# Design review: a minibinder for a Halorussus molybdopterin-dependent oxidoreductase

The target is a molybdopterin-dependent oxidoreductase from Halorussus, possibly a single domain of it.

Target sequence: MNVANAEPAADGDGERPPSVRVEGRETVVVSAARTRSDDLPRATRTCTVECASGVRGTDEWAGVPVDALAVAADFPGETTHLHVAAADFAADVPIRPALGGILAFEREGDREDGAVGLPRFVADGVPGERLVKRVERLSAVALDAGEEPEVG

Starting binder, 85 residues: PSKLVEKLKSMPPLDALNYLYDAADNGDKEAVSAILNGPEGMSKKEFDEFAHELLKAVQKQDDLTTVFKVFRKIYRVIRKLIRQQ

Here is the predicted structure of the unmutated complex.
């Protein structure tokens, strides 16, 4: 009789819509489904993603604009970067190109792999390695001069 | 293109955004219709892309406090207009 393995992790994460914490001076939580408490705008943005292989893909991405998230979470004026974090990967993205991006819950189109890696931060002018998949948290950060933006 | 779009293109991006959303906030029918449905001769998708280009320009040109103030106005006005439908 093995009690040590009696309760496998039943997280249920695959059964719920993913949610993202957005952290500035205030914290808001956003998910794919609009709720009554979620008064955030939804939009579609066309963005080009360049993979590490050098292959470029331009797609339409549907979700919540990053500038709307920054307003909702009350990002301070001294913000230098958007910290975009998944479970075991994060990237610091310069705030100005990040503000033009989108936290995408859907990639438009009929592609079978379109749902993989959602929710995803996508923005033009941001290196592909910083376009984080399976985002769990967005945070306003103020890096010091000379401080290296995180990626990894 | 509509007279509204031509006027917006003739302005610096920050002034154009303020003009559009202040007009809509004050009930200007052409501005409200452009935001909700797209202006005459342009789809809503095309107008949204145009407005997004203005936003990107403001993000590059102005200090971040000013940028966030503009975003707050835009989203407040959009929310108001949707509720009024």
């Amino acid at each position: 009789m093995n009690v040590a393995n009696a309760e496998p992790a039943a997280d249920g994460d695959g059964e719920r819509p993913p949610s993202v914490r957005v952290e500035g001076r205030e914290t808001v939580v956003v998910s794919a489904a609009r709720t009554r408490s979620d008064d955030l705008p939804r939009a579609t943005r066309t963005c080009t993603v360049e993979c590490a292989s050098g292959v470029r893909g331009t797609d339409e991405w549907a979700g919540v604009p990053v500038d709307a998230l920054a307003v909702a979470a009350d990002f301070p004026g001294e913000t230098t970067h958007l910290h975009v974090a998944a479970a075991d990967f994060a990237a610091d993205v310069p705030i100005r190109p990040a503000l033009g991006g989108i936290l995408a819950f859907e990639r438009e189109g009929d592609r079978e792999d379109g749902a993989v890696g959602l929710p995803r931060f996508v923005a033009d002018g941001v290196p592909g390695e910083r376009l984080v998949k399976r985002v769990e948290r967005l945070s306003a950060v103020a890096l010091d001069a000379g401080e290296e933006p995180e990626v990894g | 293109p509509s007279k509204l779009v031509e006027k917006l293109k003739s302005m610096p991006p920050l002034d154009a955004l303020n003009y559009l959303y202040d007009a809509a906030d004050n009930g200007d029918k052409e501005a409200v219709s452009a935001i909700l449905n797209g202006p005459e001769g342009m789809s809503k998708k095309e107008f949204d892309e145009f407005a997004h280009e203005l936003l990107k320009a403001v993000q590059k040109q102005d200090d971040l406090t000013t940028v966030f103030k503009v975003f707050r106005k835009i989203y407040r006005v959009i929310r108001k207009l949707i509720r009024q439908q």

The site on the target is a hydrophobic patch formed by Val71, Phe75, Pro76, Ile95 and Leu99, with Asp39, Asp67, Asp74 and Arg96 nearby. The binder meets it mainly through helix 5, helped by helix 4 and the loop between them.

All structures here are computer models, and all effects on binding are predicted from them, not measured. Each round compares one binder mutation with the template, meaning the best design so far.

## 1. Gln59Ile

Gln59Ile, in helix 4: a better binder, by prediction. Both residues hydrogen-bond through the backbone to target Arg96 and touch target Leu99, but isoleucine also rests against Arg96. Its branched side chain probably suits the nonpolar stem of that arginine. The mutation enters the template.

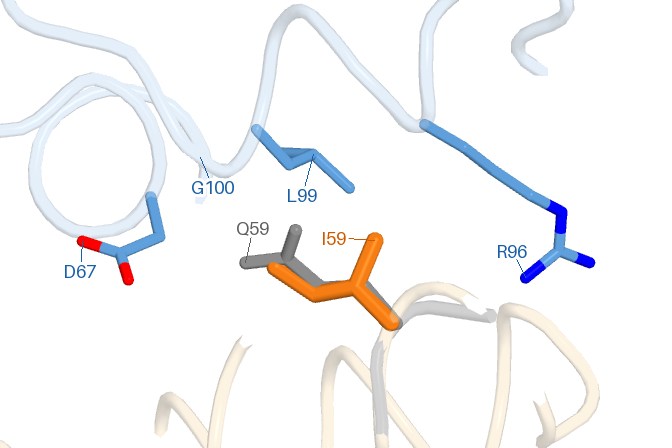
Gln59Ile, with the old side chain gray, the new one orange, and target Asp67, Arg96, Leu99 and Gly100 blue. The close-ups each come from a single predicted structure, whose polar contacts are dashed; the discussion ignores those that don't recur across predictions.

## 2. Ile59Glu

Our model estimates that Ile59Glu diminishes binding. Glutamate keeps the backbone bond but loses the packing against target Arg96. It also brings a negative charge near target Asp67, which may repel it. Ile59 stays.

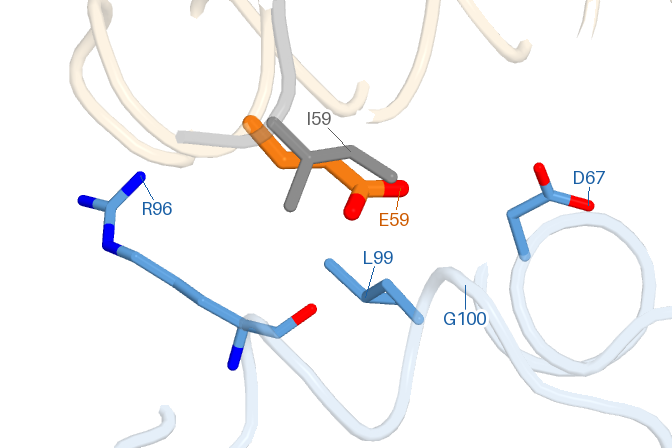
Ile59Glu beside target Asp67, Arg96 and Leu99.

## 3. Phe71Ala

Phe71Ala in helix 5: likely a poorer binder than the template. The ring lies against target Asp67, Val71 and Leu99, whereas alanine only grazes Val71. Binder Leu64 gains contact with target Ile95, but alanine itself seems to offer nothing in exchange for the ring. The template is unchanged.

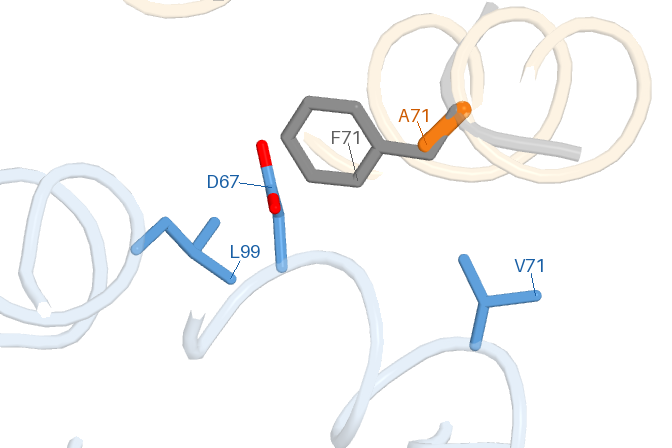
Phe71Ala facing target Asp67, Val71 and Leu99.

## 4. Phe68Gln

Should Phe68Gln be adopted in helix 5, the target is expected to be held far more weakly. Phenylalanine covers target Phe75, Pro76, Gly77 and Leu99, while glutamine merely brushes the Phe75 to Gly77 loop. Binder Phe71 also loses target Val71. A polar amide is probably a poor match for this nonpolar surface, and Phe68 stays.

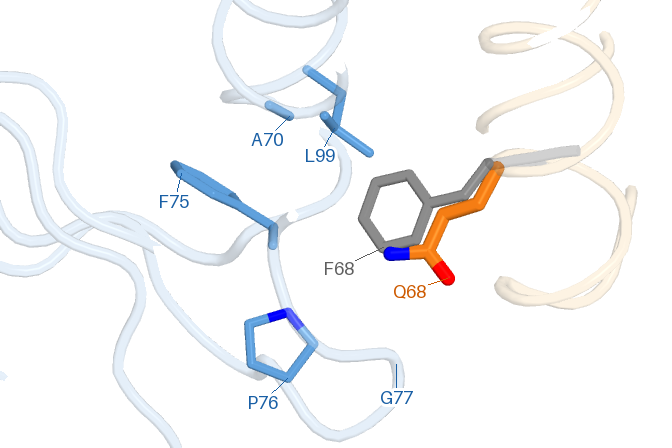
Phe68Gln with target Phe75, Pro76, Gly77 and Leu99.

## 5. Leu64His

Leu64His, early in helix 5: a much worse binder in the model. Leucine touches target Thr79; histidine instead meets target Gly77 and hydrogen-bonds to its backbone. Binder Tyr75 gains target Ala72 but loses its hydrogen bond to target Asp67, and binder Phe68 and Phe71 lose some packing. This suggests that the helix sits less well. Leu64 is retained.

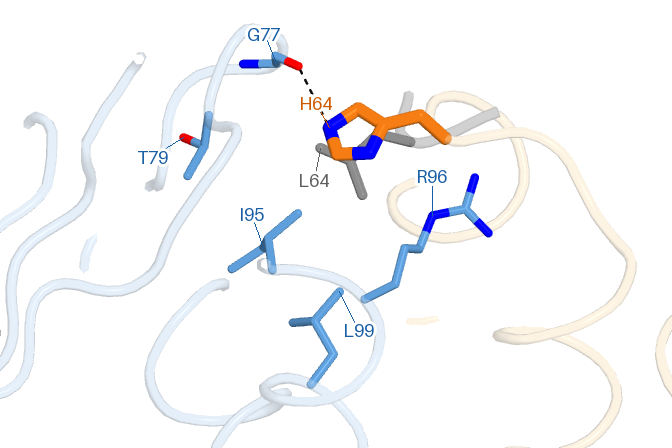
Leu64His near target Gly77, Thr79 and Ile95.

## 6. Phe68Ala

Our model estimates that Phe68Ala sharply diminishes binding. A methyl group is unlikely to replace a ring that reaches from target Phe75 to Leu99. The variant cannot be placed reliably on the target, however, so its contacts are unknown. The template keeps Phe68.

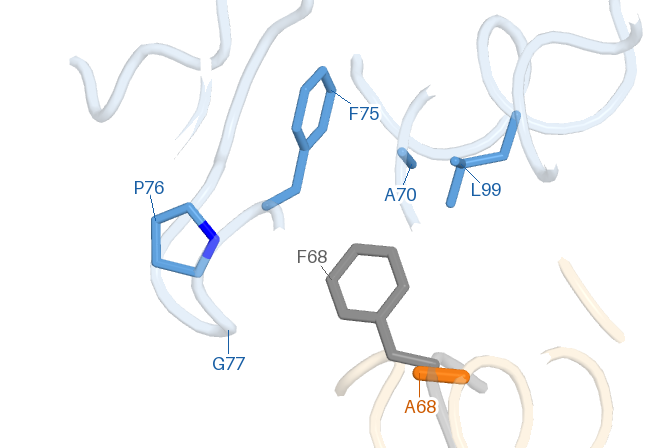
Phe68Ala laid onto the earlier design's pose, with target Phe75, Pro76 and Leu99.

## 7. Leu64Arg

Leu64Arg: likely a far poorer binder than the template. Arginine trades leucine's packing against target Thr79 for hydrogen bonds to the backbone of Gly77 and Thr79. Binder Tyr75 and Ile78 gain target Leu40 and Pro41 respectively, but the losses along the helix seen with histidine recur. The long side chain may be hard to accommodate, and it is not kept.

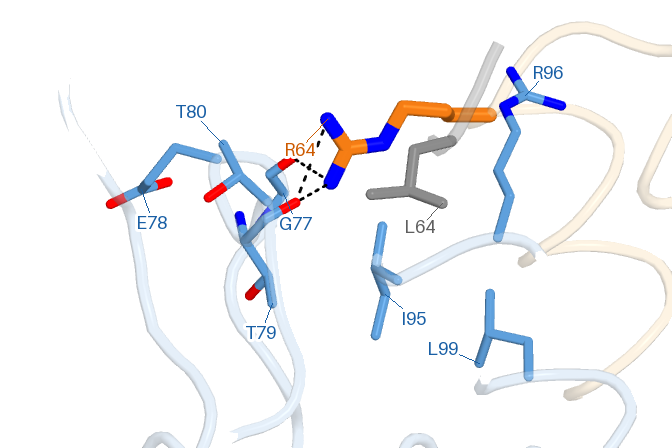
Leu64Arg beside target Gly77, Glu78, Thr79 and Ile95.

## 8. Phe71Tyr

Should Phe71Tyr be adopted, the predicted hold on the target weakens. Tyrosine touches target Asp67, Val71 and Leu99 just as phenylalanine does, so the contacts do not explain the cost of the added hydroxyl. The template stands.

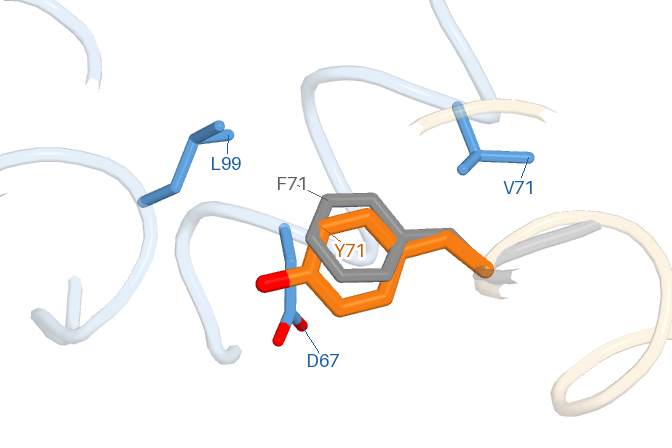
Phe71Tyr with target Asp67, Val71 and Leu99.

## 9. Ile59Met

Ile59Met: a worse binder, as computed. Methionine keeps the backbone bond to target Arg96 and the contact with Leu99, but leans on Gly100 in place of Arg96. Binder His52 also loses its hydrogen bond to target Arg45. Shape appears to matter here as well as hydrophobicity, and Ile59 remains.

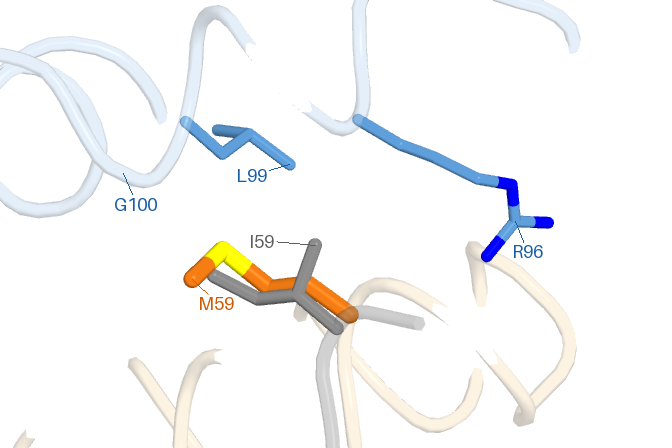
Ile59Met near target Arg96, Leu99 and Gly100.

## 10. Asp62His

Our model estimates that Asp62His, in the loop between helices 4 and 5, boosts binding. Either residue makes only a backbone hydrogen bond to target Arg96, leaving the gain unexplained by contacts. Removing a negative charge near an acidic target is one possible reason. His62 joins Ile59 in the template.

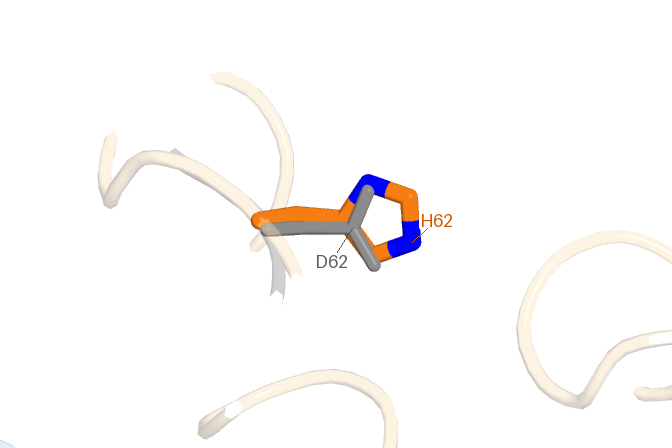
Asp62His, with no target residue close enough to draw.

## 11. Ile59Asp

Ile59Asp: likely a poorer binder than the updated template. Aspartate keeps the backbone bond and packing with target Arg96 and adds a salt bridge to it, while binder Leu64 gains target Thr79. However, position 59 no longer reaches target Leu99, and that nonpolar contact may be worth more than the charge pair. Ile59 is kept.

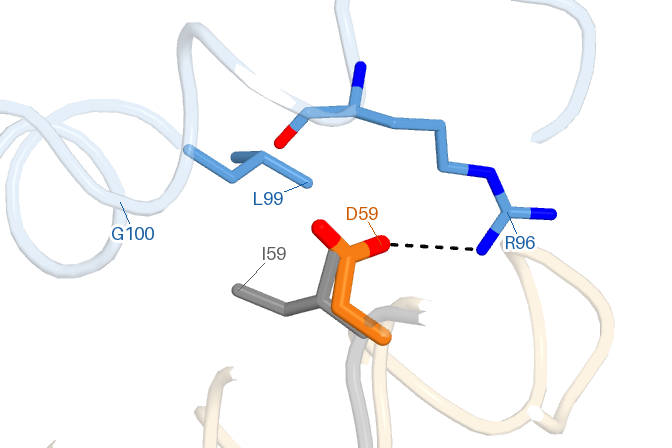
Ile59Asp beside target Arg96, Leu99 and Gly100.

## 12. Phe71Arg

With Phe71Arg, the target is expected to be held more weakly. Arginine still touches target Asp67 and Val71 and forms a salt bridge with Asp67, but loses Leu99. Binder Leu64 gains target Thr79 and Ile95, and binder Phe68 gains target Ala70. Partly burying a long, charged side chain may outweigh these gains. The mutation is set aside.

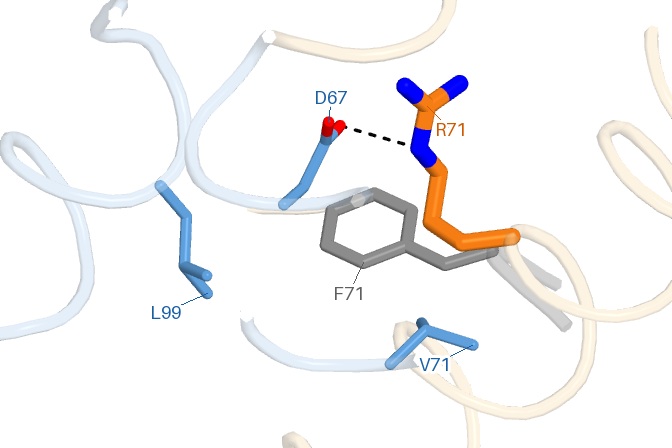
Phe71Arg facing target Asp67, Val71 and Leu99.

## 13. Leu64Phe

Leu64Phe: a much worse binder, by prediction. In this template leucine touches target Gly77 and Arg96; the ring meets Gly77, Thr79, Ile95 and Leu99. Binder Phe68 gains target Ala70, while binder His52 loses target Gly100. These contacts do not readily explain so large a drop, though the extra bulk may alter how the binder sits. Leu64 stays.

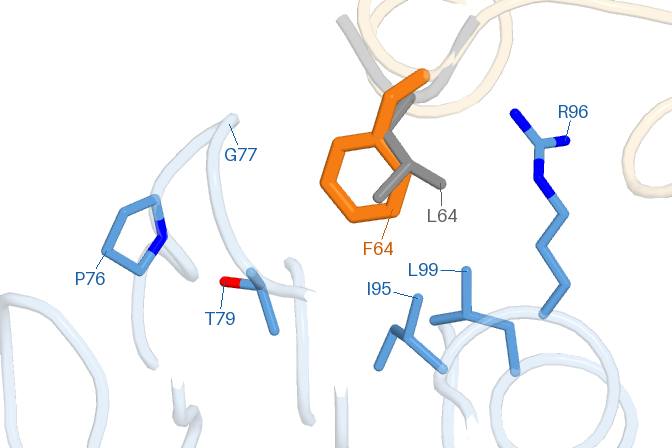
Leu64Phe among target Gly77, Thr79, Ile95 and Leu99.

## 14. Phe71Lys

Our model estimates that Phe71Lys greatly diminishes binding. Lysine forms a salt bridge with target Asp67 but gives up both Val71 and Leu99. Binder Leu64 and Phe68 make the same gains as in round 12. The charge is probably costly beside this nonpolar patch, and the template is unchanged.

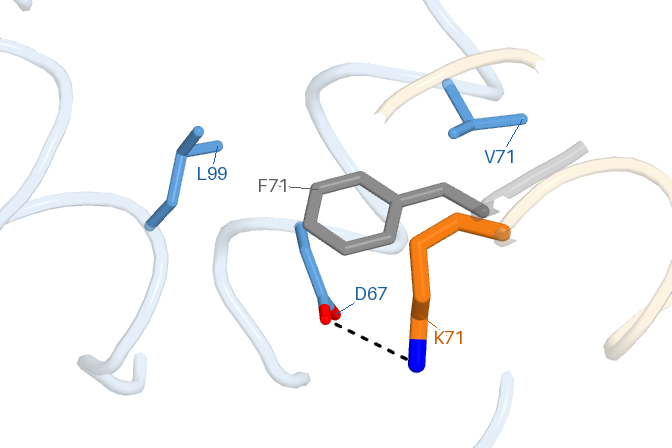
Phe71Lys with target Asp67, Val71 and Leu99.

## 15. Phe68Glu

Phe68Glu: likely a poorer binder than the template. The ring's contacts with target Phe75, Pro76, Gly77 and Leu99 disappear, glutamate finds no lasting partner, and the binder shifts. New contacts form with target Ala72 and Pro41, but binder His52 and Phe71 lose packing, and binder Tyr75 loses its bond to target Asp67. Phe68 appears to anchor the helix and is retained.

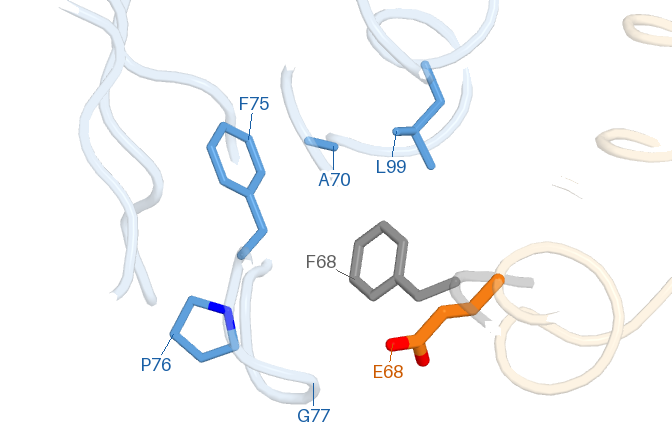
Phe68Glu near target Phe75, Pro76, Gly77 and Leu99.

## 16. Phe71Ser

Should Phe71Ser be adopted, the target is predicted to be held more tightly. Serine gives up target Val71 and Leu99 but stays against Asp67 and hydrogen-bonds to it. Binder Leu64 gains target Thr79 and Ile95, and binder Phe68 gains target Ala70.

Arginine and lysine bring those same neighboring gains, and alanine is also small, so neither feature suffices alone. The likely advantage is a small, uncharged side chain that can also bond to target Asp67. Ser71 enters the template.

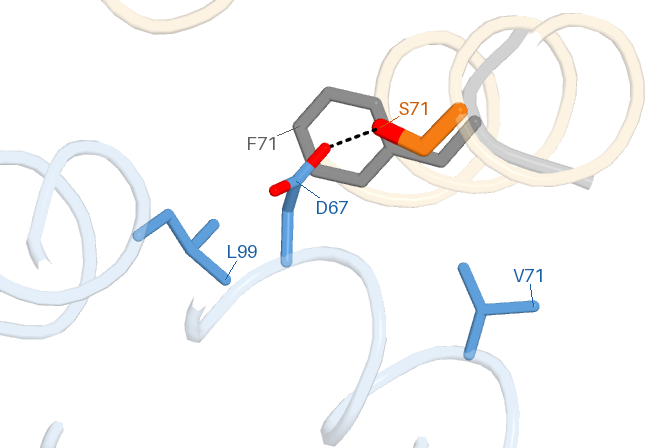
Phe71Ser facing target Asp67, Val71 and Leu99.

## 17. His62Gln

His62Gln: essentially no change in predicted binding. The backbone hydrogen bond to target Arg96 persists. This fits the idea that round 10 owes more to removing aspartate than to adding histidine. His62 stays.

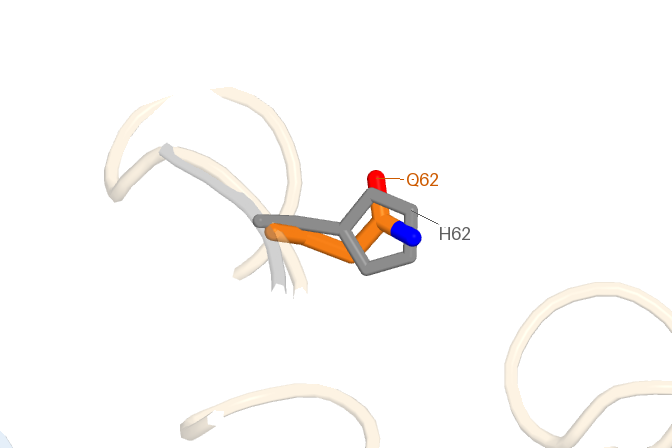
His62Gln, with no target residue near enough to show.

## 18. Glu49Leu

Our model estimates that Glu49Leu, in helix 4, leaves binding about the same. Both side chains only skim target Thr46, probably too lightly for their chemistry to matter. Glu49 remains.

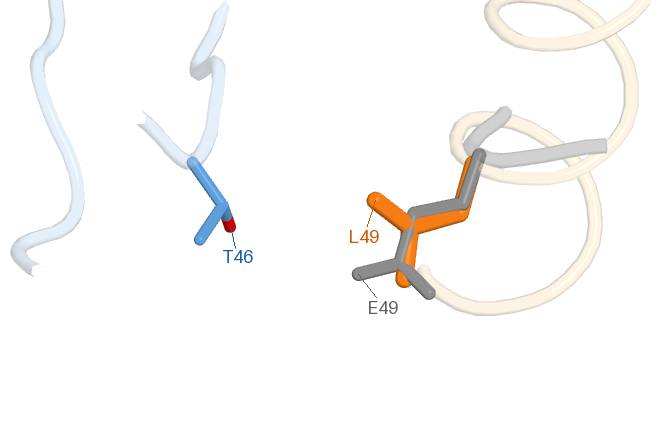
Glu49Leu near target Thr46.

## 19. Lys45Asn

Lys45Asn in helix 4: likely on par with the template. Lysine forms a salt bridge with target Glu60, whereas asparagine makes no persistent contact. The bridge seems to contribute little, as is common for charge pairs exposed to water. Lys45 is kept.

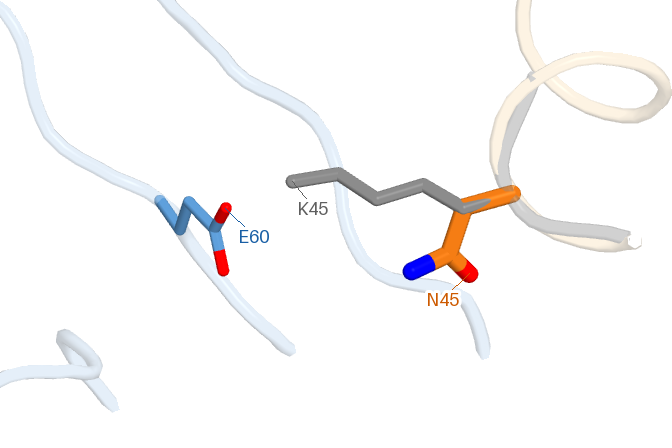
Lys45Asn near target Glu60.

## The resulting design

The best design of the series carries Gln59Ile, Asp62His and Phe71Ser, and is predicted to bind far better than the start.

Final sequence: PSKLVEKLKSMPPLDALNYLYDAADNGDKEAVSAILNGPEGMSKKEFDEFAHELLKAVIKQHDLTTVFKVSRKIYRVIRKLIRQQ

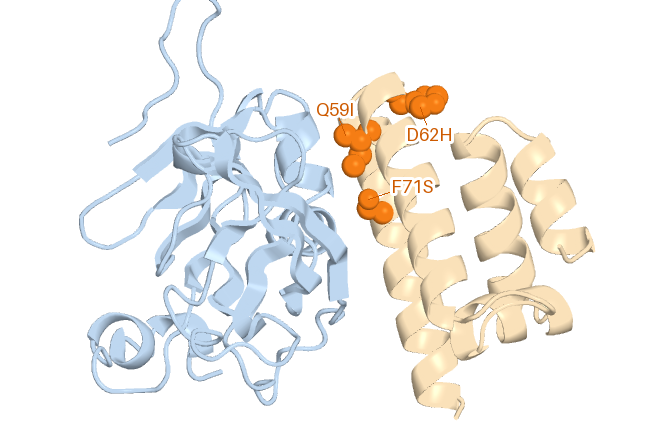
The final complex, with the target pale blue, the binder pale orange, and side chains that differ from the start as orange spheres.

## What this target wants from a binder

The predictions favor a nonpolar core built on binder Leu64 and Phe68. In the final model, Leu64 fits against target Gly77, Thr79 and Ile95, and Phe68 covers target Ala70, Val71, Phe75 and Leu99. Around that core, they favor a branched hydrophobic isoleucine at binder position 59, against target Arg96 and Leu99. They also prefer histidine or glutamine to aspartate at binder position 62, and a small, neutral hydrogen-bond donor, serine, at binder position 71 facing target Asp67.

Other modelled contacts are not tested directly. Binder His52 bonds to target Arg45 and Gly100, binder Tyr75 bonds to target Asp67, and binder Arg79 and Arg83 pair with target Asp39. Binder positions 45 and 49 each tolerate the one substitution tried.

Within the binder, the predictions argue against larger side chains at 64, loss of the ring at 68, acids or methionine at 59, and alanine, tyrosine or long basic residues at 71. Salt bridges added at 59 or 71 accompany weaker predicted binding, so close fit appears to matter more there than charge pairing.